Interviewer: What is the target?

Designer: An antibiotic biosynthesis monooxygenase from Actinomycetota, or possibly one domain of it. The binder is a nanobody. Everything said here about structure and binding is computed, not measured.

Interviewer: The target sequence is: MFGTFHALWTFDVTDSESWNIAARKSLSVLQARPGFISANIFHSADSPERYLVQTDWQDVGSYRRALGSTEAKIEVWPFLADMHDEPTAFEKLFTMNLDSATEYETSVNDGV

The starting nanobody is: EVQLVESGGGLVQAGGSLRLSCVASGITIEDSMMAWYRQPPGNERDWVATIFEEDTLYADSVKGRFTVSRDNAKNTLYLQMNSLEPEDTATYYCWDFFYQIWGQGTLVTVSS

Computed backbone of the complex, before any changes:
């Protein structure tokens, strides 16, 4: 059973009002795309300018197709241009809930 | 092994032009979101340009002077840099957004 795909983007934000407007617009565009599951915006408890955006997708293909949409090129690409240059692309390997635990297969090629 | 290798950097006079190349192996750049970044001496990396499918986006500082393109048959990303200024001096890196990999960089020095 293959797990879901997750893109995690981190930012250091100096103008939080304008950043939040852009972030929410970006997520609205992605929300409309096939395979979108959910998204969250987190503010670091320890670093006042640090934000994390999590987006969750059925698979890597749905994520890539969403980024390729006309609306994403206009609204999401400029928002992502200033993200930190750290790994963003993750496949879910394991989930533990209150009543269950699940292991997943990987669908992403190793970077050999 | 997945690799990105930049070349084409060098010393150029202000007002001159250079074309940078980024040859990819182990991935197909046609299907990926690719970007150029640059790191001026003693500074952090700055985003320069992004290409995905047929669409491009540029940082304001290079708009109208730089052009990103690719040759899918050669699996190569290009950055054409015209009207170079001393402020364009930096190590230039190509980056693959989906695979989260960087090249090793190519140095561009623009003299007045």

Where is the site?

Designer: It spans the target's helical residues between Tyr63 and Ala81, a loop from Met83 to Thr88, and strand residues Trp9 and Ala89. Nanobody numbering is sequential, without an antibody scheme. The best design so far is called the parent.

Interviewer: What does leucine in place of the nanobody's Glu53, in CDR2, do?

Designer: The starting design has no reliable pose, so Glu53 has no known partner. The mutant is predicted to bind far better and becomes the parent. Leu53 only grazes the target's Gly68, too little to explain this; removing a charge may be what matters.

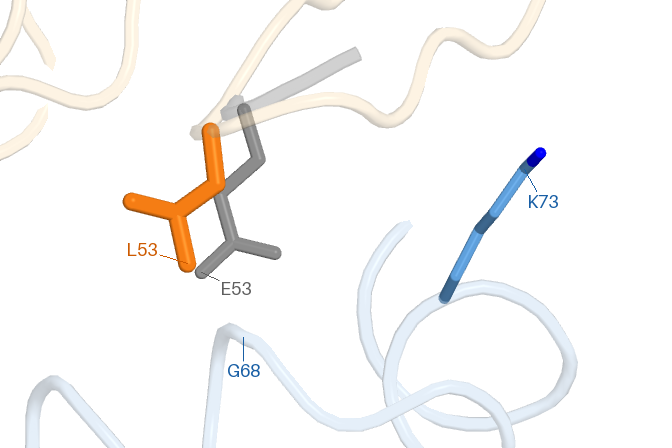
Leucine in place of Glu53 near Gly68 and Lys73, with the old side chain gray, the new one orange and target residues blue. Here and below, any dashes link polar atoms that lie close in one sampled model; the text follows the consensus of the predictions, so the two can differ.

Interviewer: And asparagine in place of Gln100, in CDR3?

Designer: Gln100 rests against the target's Glu86. The variant is predicted to bind far worse, with no dependable pose. The shorter amide may not reach the loop.

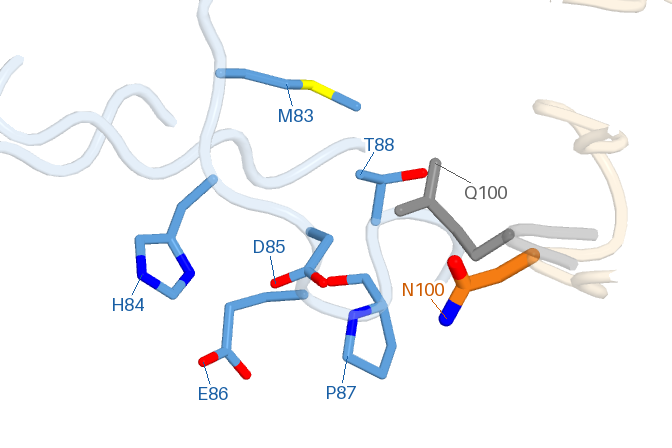
Asparagine in place of Gln100, with target residues Met83 to Thr88.

Interviewer: What about asparagine in place of Phe97, also in CDR3?

Designer: That ring lies against the target's Leu80 and Met83. Without it, the nanobody is predicted to bind far worse. No convincing complex forms, probably because a small polar group suits those oily neighbors poorly.

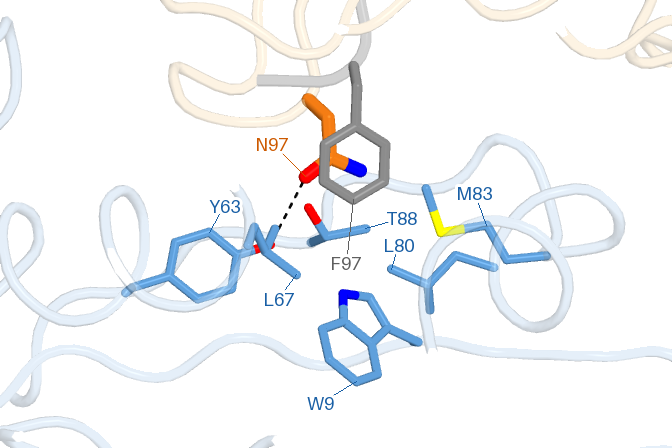
Asparagine in place of Phe97, with target residues including Leu80 and Met83.

Interviewer: Lysine in place of Gln100?

Designer: Again the glutamine's contact with the target's Glu86 is at stake. This version is predicted to bind far worse and has no settled pose. Although the loop is acidic, a positive charge is apparently not enough.

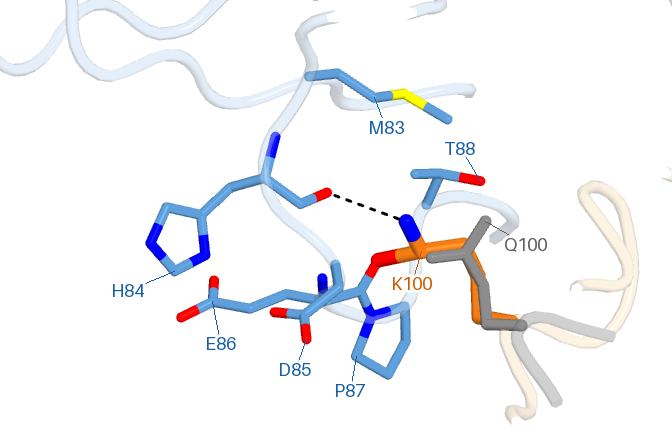
Lysine in place of Gln100, with target residues Met83 to Thr88.

Interviewer: How does threonine in place of Phe97 fare?

Designer: It replaces the ring touching the target's Leu80 and Met83, and is predicted to bind far worse. The pose becomes uncertain; threonine is probably too small and polar.

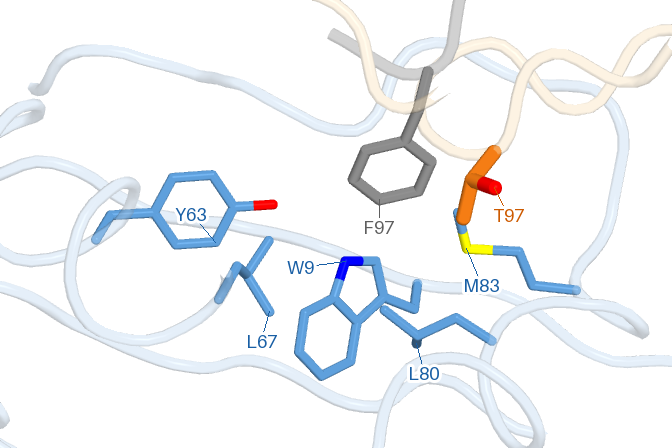
Threonine in place of Phe97, with target residues including Leu80 and Met83.

Interviewer: And valine in place of Phe97?

Designer: The same contacts are in play. The mutant is predicted to bind worse, a milder loss than with threonine. Val97 brushes the target's Met83 and Thr88, while the nanobody's Gln100 moves from Glu86 to Thr88. Being nonpolar seems to help, but valine lacks the ring's reach.

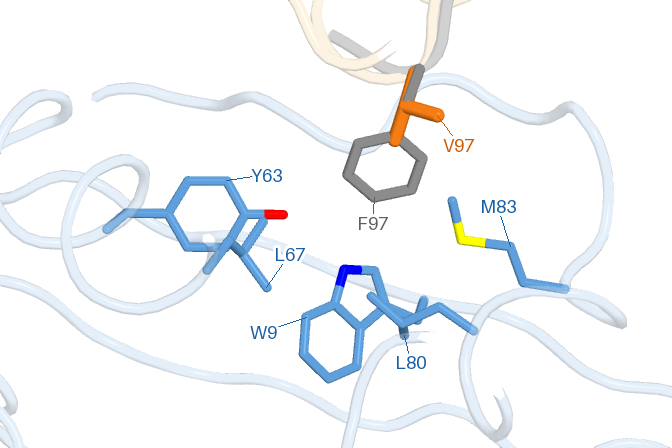
Valine in place of Phe97, with target residues including Leu80 and Met83.

Interviewer: Take aspartate in place of Phe52, in CDR2, with glutamate in place of Phe98, in CDR3.

Designer: Phe52 covers the target's Leu67, Gly68 and Trp77; Phe98 meets its Arg64 and Leu67. The pair is predicted to bind far worse, leaving no credible pose. Burying charges against nonpolar surface is likely costly, though either mutation could be responsible.

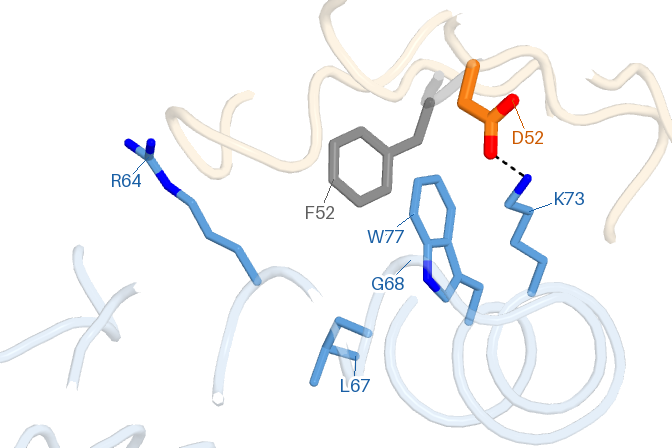
Aspartate in place of Phe52, with target residues including Leu67, Gly68 and Trp77.

Interviewer: What about glutamate in place of Ser32, in CDR1, with asparagine in place of Tyr99, in CDR3?

Designer: Neither old residue touches the target consistently. This design is predicted to bind better, and both mutations enter the parent. Glu32 forms a salt bridge with the target's Arg64, while Asn99 makes no lasting contact. The nanobody's Phe98 gains Tyr63 and its Gln100 gains Asp85, though its Trp95 leaves Met83. The charge pair is a plausible cause, but is not tested alone.

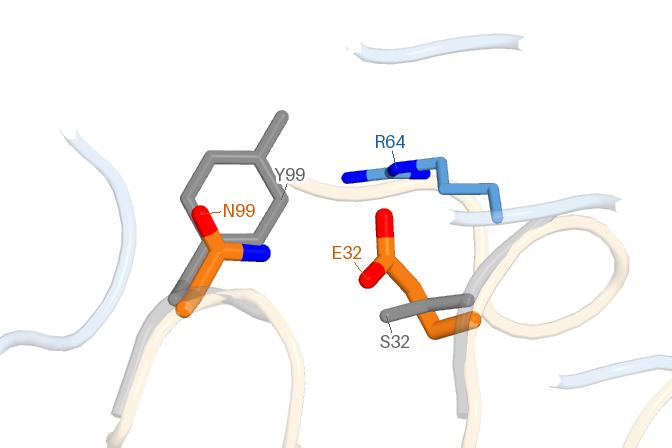
Glutamate in place of Ser32 and asparagine in place of Tyr99, with the target's Arg64.

Interviewer: Asparagine in place of Phe52, plus methionine in place of Leu53?

Designer: Phe52 sits on the target's Leu67, Gly68 and Trp77, and Leu53 skims Gly68. The combination is predicted to bind far worse and finds no reliable pose. Losing the ring is the likelier cause, since it makes broader contact.

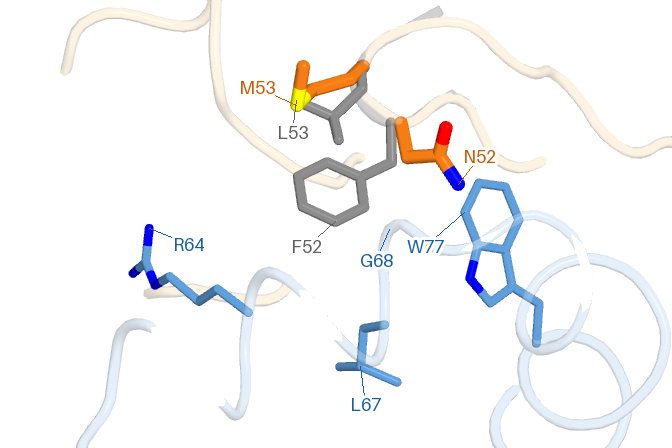
Asparagine in place of Phe52 and methionine in place of Leu53, overlaid on the parent's pose with target Arg64, Leu67, Gly68 and Trp77.

Interviewer: And tyrosine in place of Phe52?

Designer: It changes that same ring over the target's Leu67, Gly68 and Trp77. The result is predicted to bind better and takes over as parent. Tyr52 keeps those contacts and hydrogen-bonds to the target's Arg64 backbone. The hydroxyl probably adds an anchor without sacrificing packing.

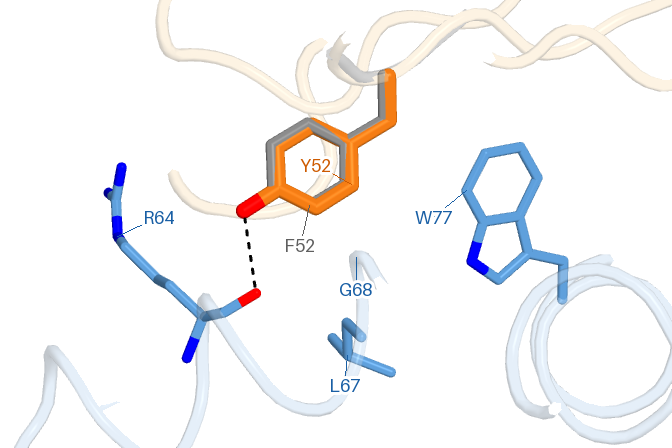
Tyrosine in place of Phe52, with target Arg64, Leu67, Gly68 and Trp77.

Interviewer: What happens with histidine in place of Gln100?

Designer: Gln100 now lies along the target's Asp85, Glu86 and Thr88. The variant is predicted to bind about as well, so the parent stays. His100 contacts Asp85, Glu86 and Pro87, hydrogen-bonding to Asp85 and the Glu86 backbone, and the nanobody's Trp95 regains Met83. These additions do not explain the unchanged outcome.

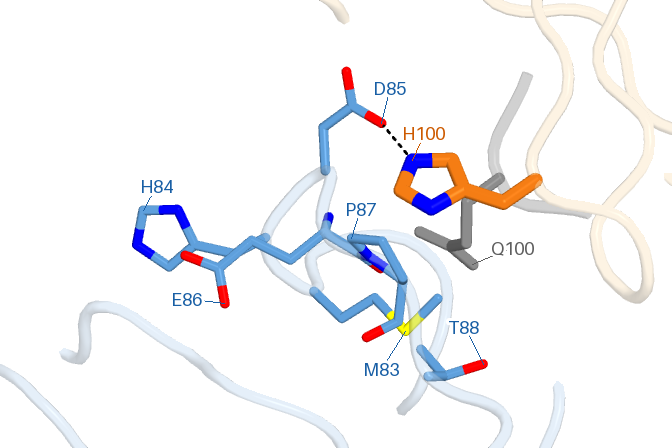
Histidine in place of Gln100, with target residues Met83 to Thr88.

Interviewer: Tryptophan in place of Leu53, with leucine in place of Phe98?

Designer: Leu53 hardly reaches the target's Gly68, whereas Phe98 presses against its Tyr63, Arg64 and Leu67. Together the mutations give a design predicted to bind far worse, without a trustworthy pose. Tryptophan may crowd the helix, or leucine may cover too little of it.

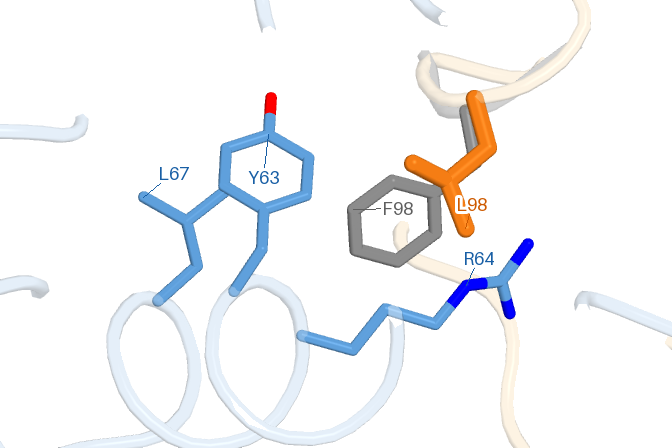
Leucine in place of Phe98, overlaid on the parent's pose with target Tyr63, Arg64 and Leu67.

Interviewer: How about methionine in place of Phe97 and phenylalanine in place of Gln100?

Designer: Here Phe97 touches the target's Leu67, Leu80 and Met83, and Gln100 its Asp85, Glu86 and Thr88. The double mutant is predicted to bind worse. Met97 keeps only Met83, while Phe100 lies on Asp85, Glu86 and Pro87. The nanobody's Arg45 gains a salt bridge to Asp85 and its Trp95 meets Met83, but its Asp31 loses a backbone hydrogen bond to Arg64. Thinner packing at 97 may outweigh the gains.

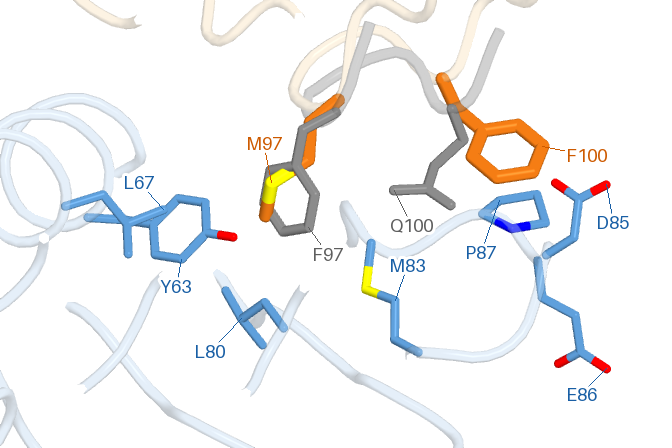
Methionine in place of Phe97 and phenylalanine in place of Gln100, with target residues including Leu80, Met83 and Asp85.

Interviewer: Valine in place of Tyr52?

Designer: Tyr52 bonds to the target's Arg64 backbone and covers Leu67, Gly68 and Trp77. With valine, the nanobody is predicted to bind far worse. No firm pose emerges, presumably because valine cannot span that patch.

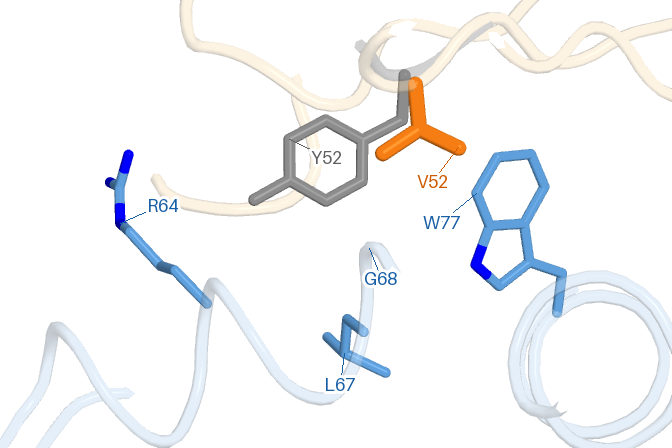
Valine in place of Tyr52, overlaid on the parent's pose with target Arg64, Leu67, Gly68 and Trp77.

Interviewer: And alanine in place of Tyr52?

Designer: That removes the same packing and hydrogen bond. It too is predicted to bind far worse, with the pose unresolved. A methyl group likely leaves a gap.

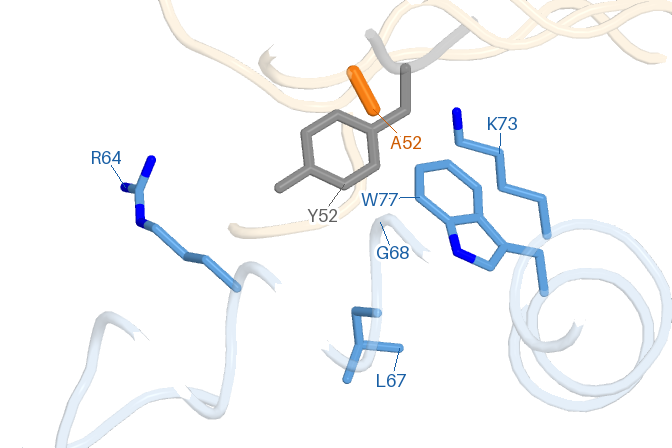
Alanine in place of Tyr52, with target residues including Arg64, Leu67 and Trp77.

Interviewer: Suppose valine in place of Tyr52 comes with tyrosine in place of Leu57, also in CDR2.

Designer: Besides Tyr52's contacts, this involves Leu57's packing against the target's Trp77 and Pro78. The design is predicted to bind far worse. The pose shifts: Val52 keeps only Trp77, and Tyr57 meets Pro78 and Ala81. The nanobody's Met33 gains Leu80 and Ala81, and its Tyr37 trades a hydrogen bond to the Ala81 backbone for contact with Asp85. Its Asp31 and Glu32 both release Arg64. A ring at 57 apparently cannot replace the one at 52.

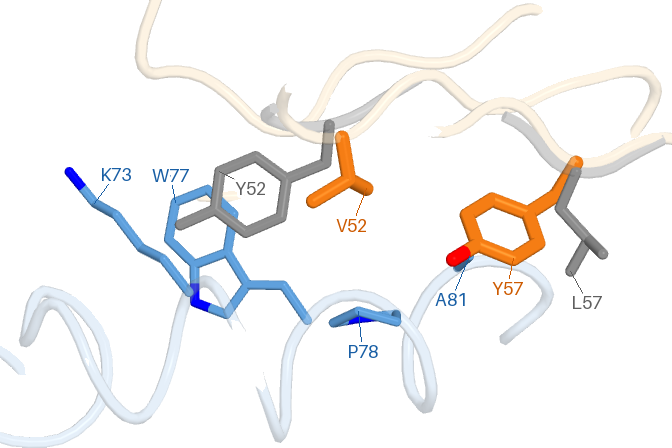
Valine in place of Tyr52 and tyrosine in place of Leu57, with the parent overlaid on the new pose near target Lys73, Trp77, Pro78 and Ala81.

Interviewer: What about isoleucine in place of Tyr52?

Designer: Again the tyrosine's hold on the target's Arg64, Leu67, Gly68 and Trp77 is at stake. Isoleucine yields a nanobody predicted to bind far worse, with no clear pose. This suggests the patch needs a flat ring, beyond mere hydrophobicity.

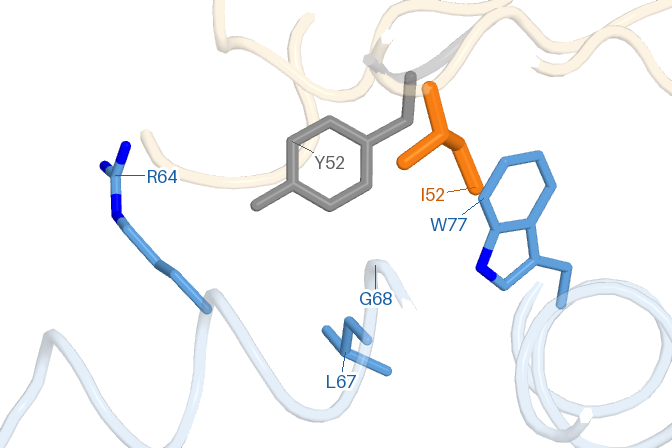
Isoleucine in place of Tyr52, overlaid on the parent's pose with target Arg64, Leu67, Gly68 and Trp77.

Interviewer: Tryptophan in place of Thr50, in CDR2, with tyrosine in place of Gln100?

Designer: Thr50 touches the target's Trp77, and Gln100 its Asp85, Glu86 and Thr88. This pair is predicted to bind better and is carried forward. Trp50 hydrogen-bonds to the Trp77 backbone and packs against Trp77, Leu80 and Ala81. Tyr100 hydrogen-bonds to Asp85 and lies along Asp85, Glu86 and Pro87. The nanobody's Trp95 regains Met83, while its Asp31 loses the backbone bond to Arg64. Both rings combine broad packing with a hydrogen bond, so either or both may contribute.

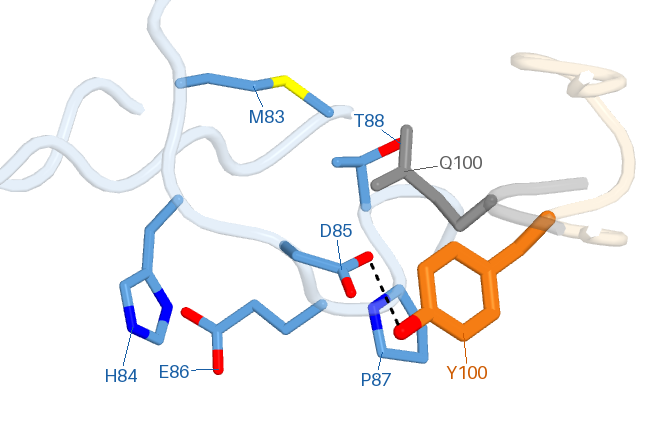
Tyrosine in place of Gln100, with target residues Met83 to Thr88.

Interviewer: And asparagine in place of Phe98?

Designer: Phe98 rests on the target's Tyr63, Arg64 and Leu67. The mutant is predicted to bind far worse and loses a definite pose. This single mutation shows the position's importance; a small amide probably cannot cover that helix face.

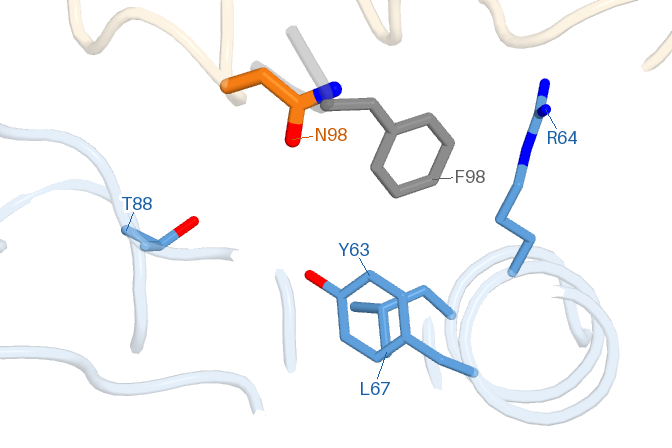
Asparagine in place of Phe98, with target Tyr63, Arg64, Leu67 and Thr88.

Interviewer: Which design comes out best?

Designer: The one carrying Glu32, Trp50, Tyr52, Leu53, Asn99 and Tyr100. It is predicted to bind far better than the start, with a confidently modelled interface. Its sequence is: EVQLVESGGGLVQAGGSLRLSCVASGITIEDEMMAWYRQPPGNERDWVAWIYLEDTLYADSVKGRFTVSRDNAKNTLYLQMNSLEPEDTATYYCWDFFNYIWGQGTLVTVSS

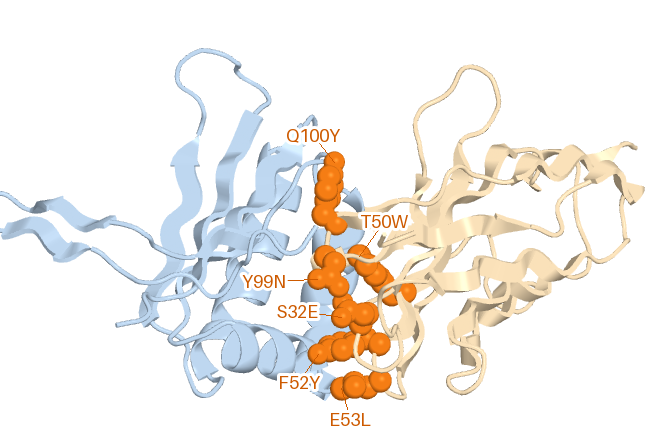
The final complex, with the target pale blue, the nanobody pale orange and side chains that differ from the start as orange spheres.

Interviewer: So what does this target want from a binder?

Designer: The predictions favor aromatic rings over its nonpolar helical surface: tyrosine at nanobody position 52 against Leu67, Gly68 and Trp77, phenylalanine at 97 against Leu80 and Met83, and phenylalanine at 98 against Tyr63, Arg64 and Leu67. Tryptophan at 50 and tyrosine at 100 are favored as a pair, and leucine over glutamate at 53.

Polar contacts surround that core. The nanobody's Glu32 pairs with the target's Arg64, its Asp55 with Lys73, and its Arg45 with Asp85, though the last two pairings are never tested by mutation. The predictions argue against asparagine or lysine at 100 and, above all, against giving up the rings at 52, 97 and 98 for smaller or polar side chains.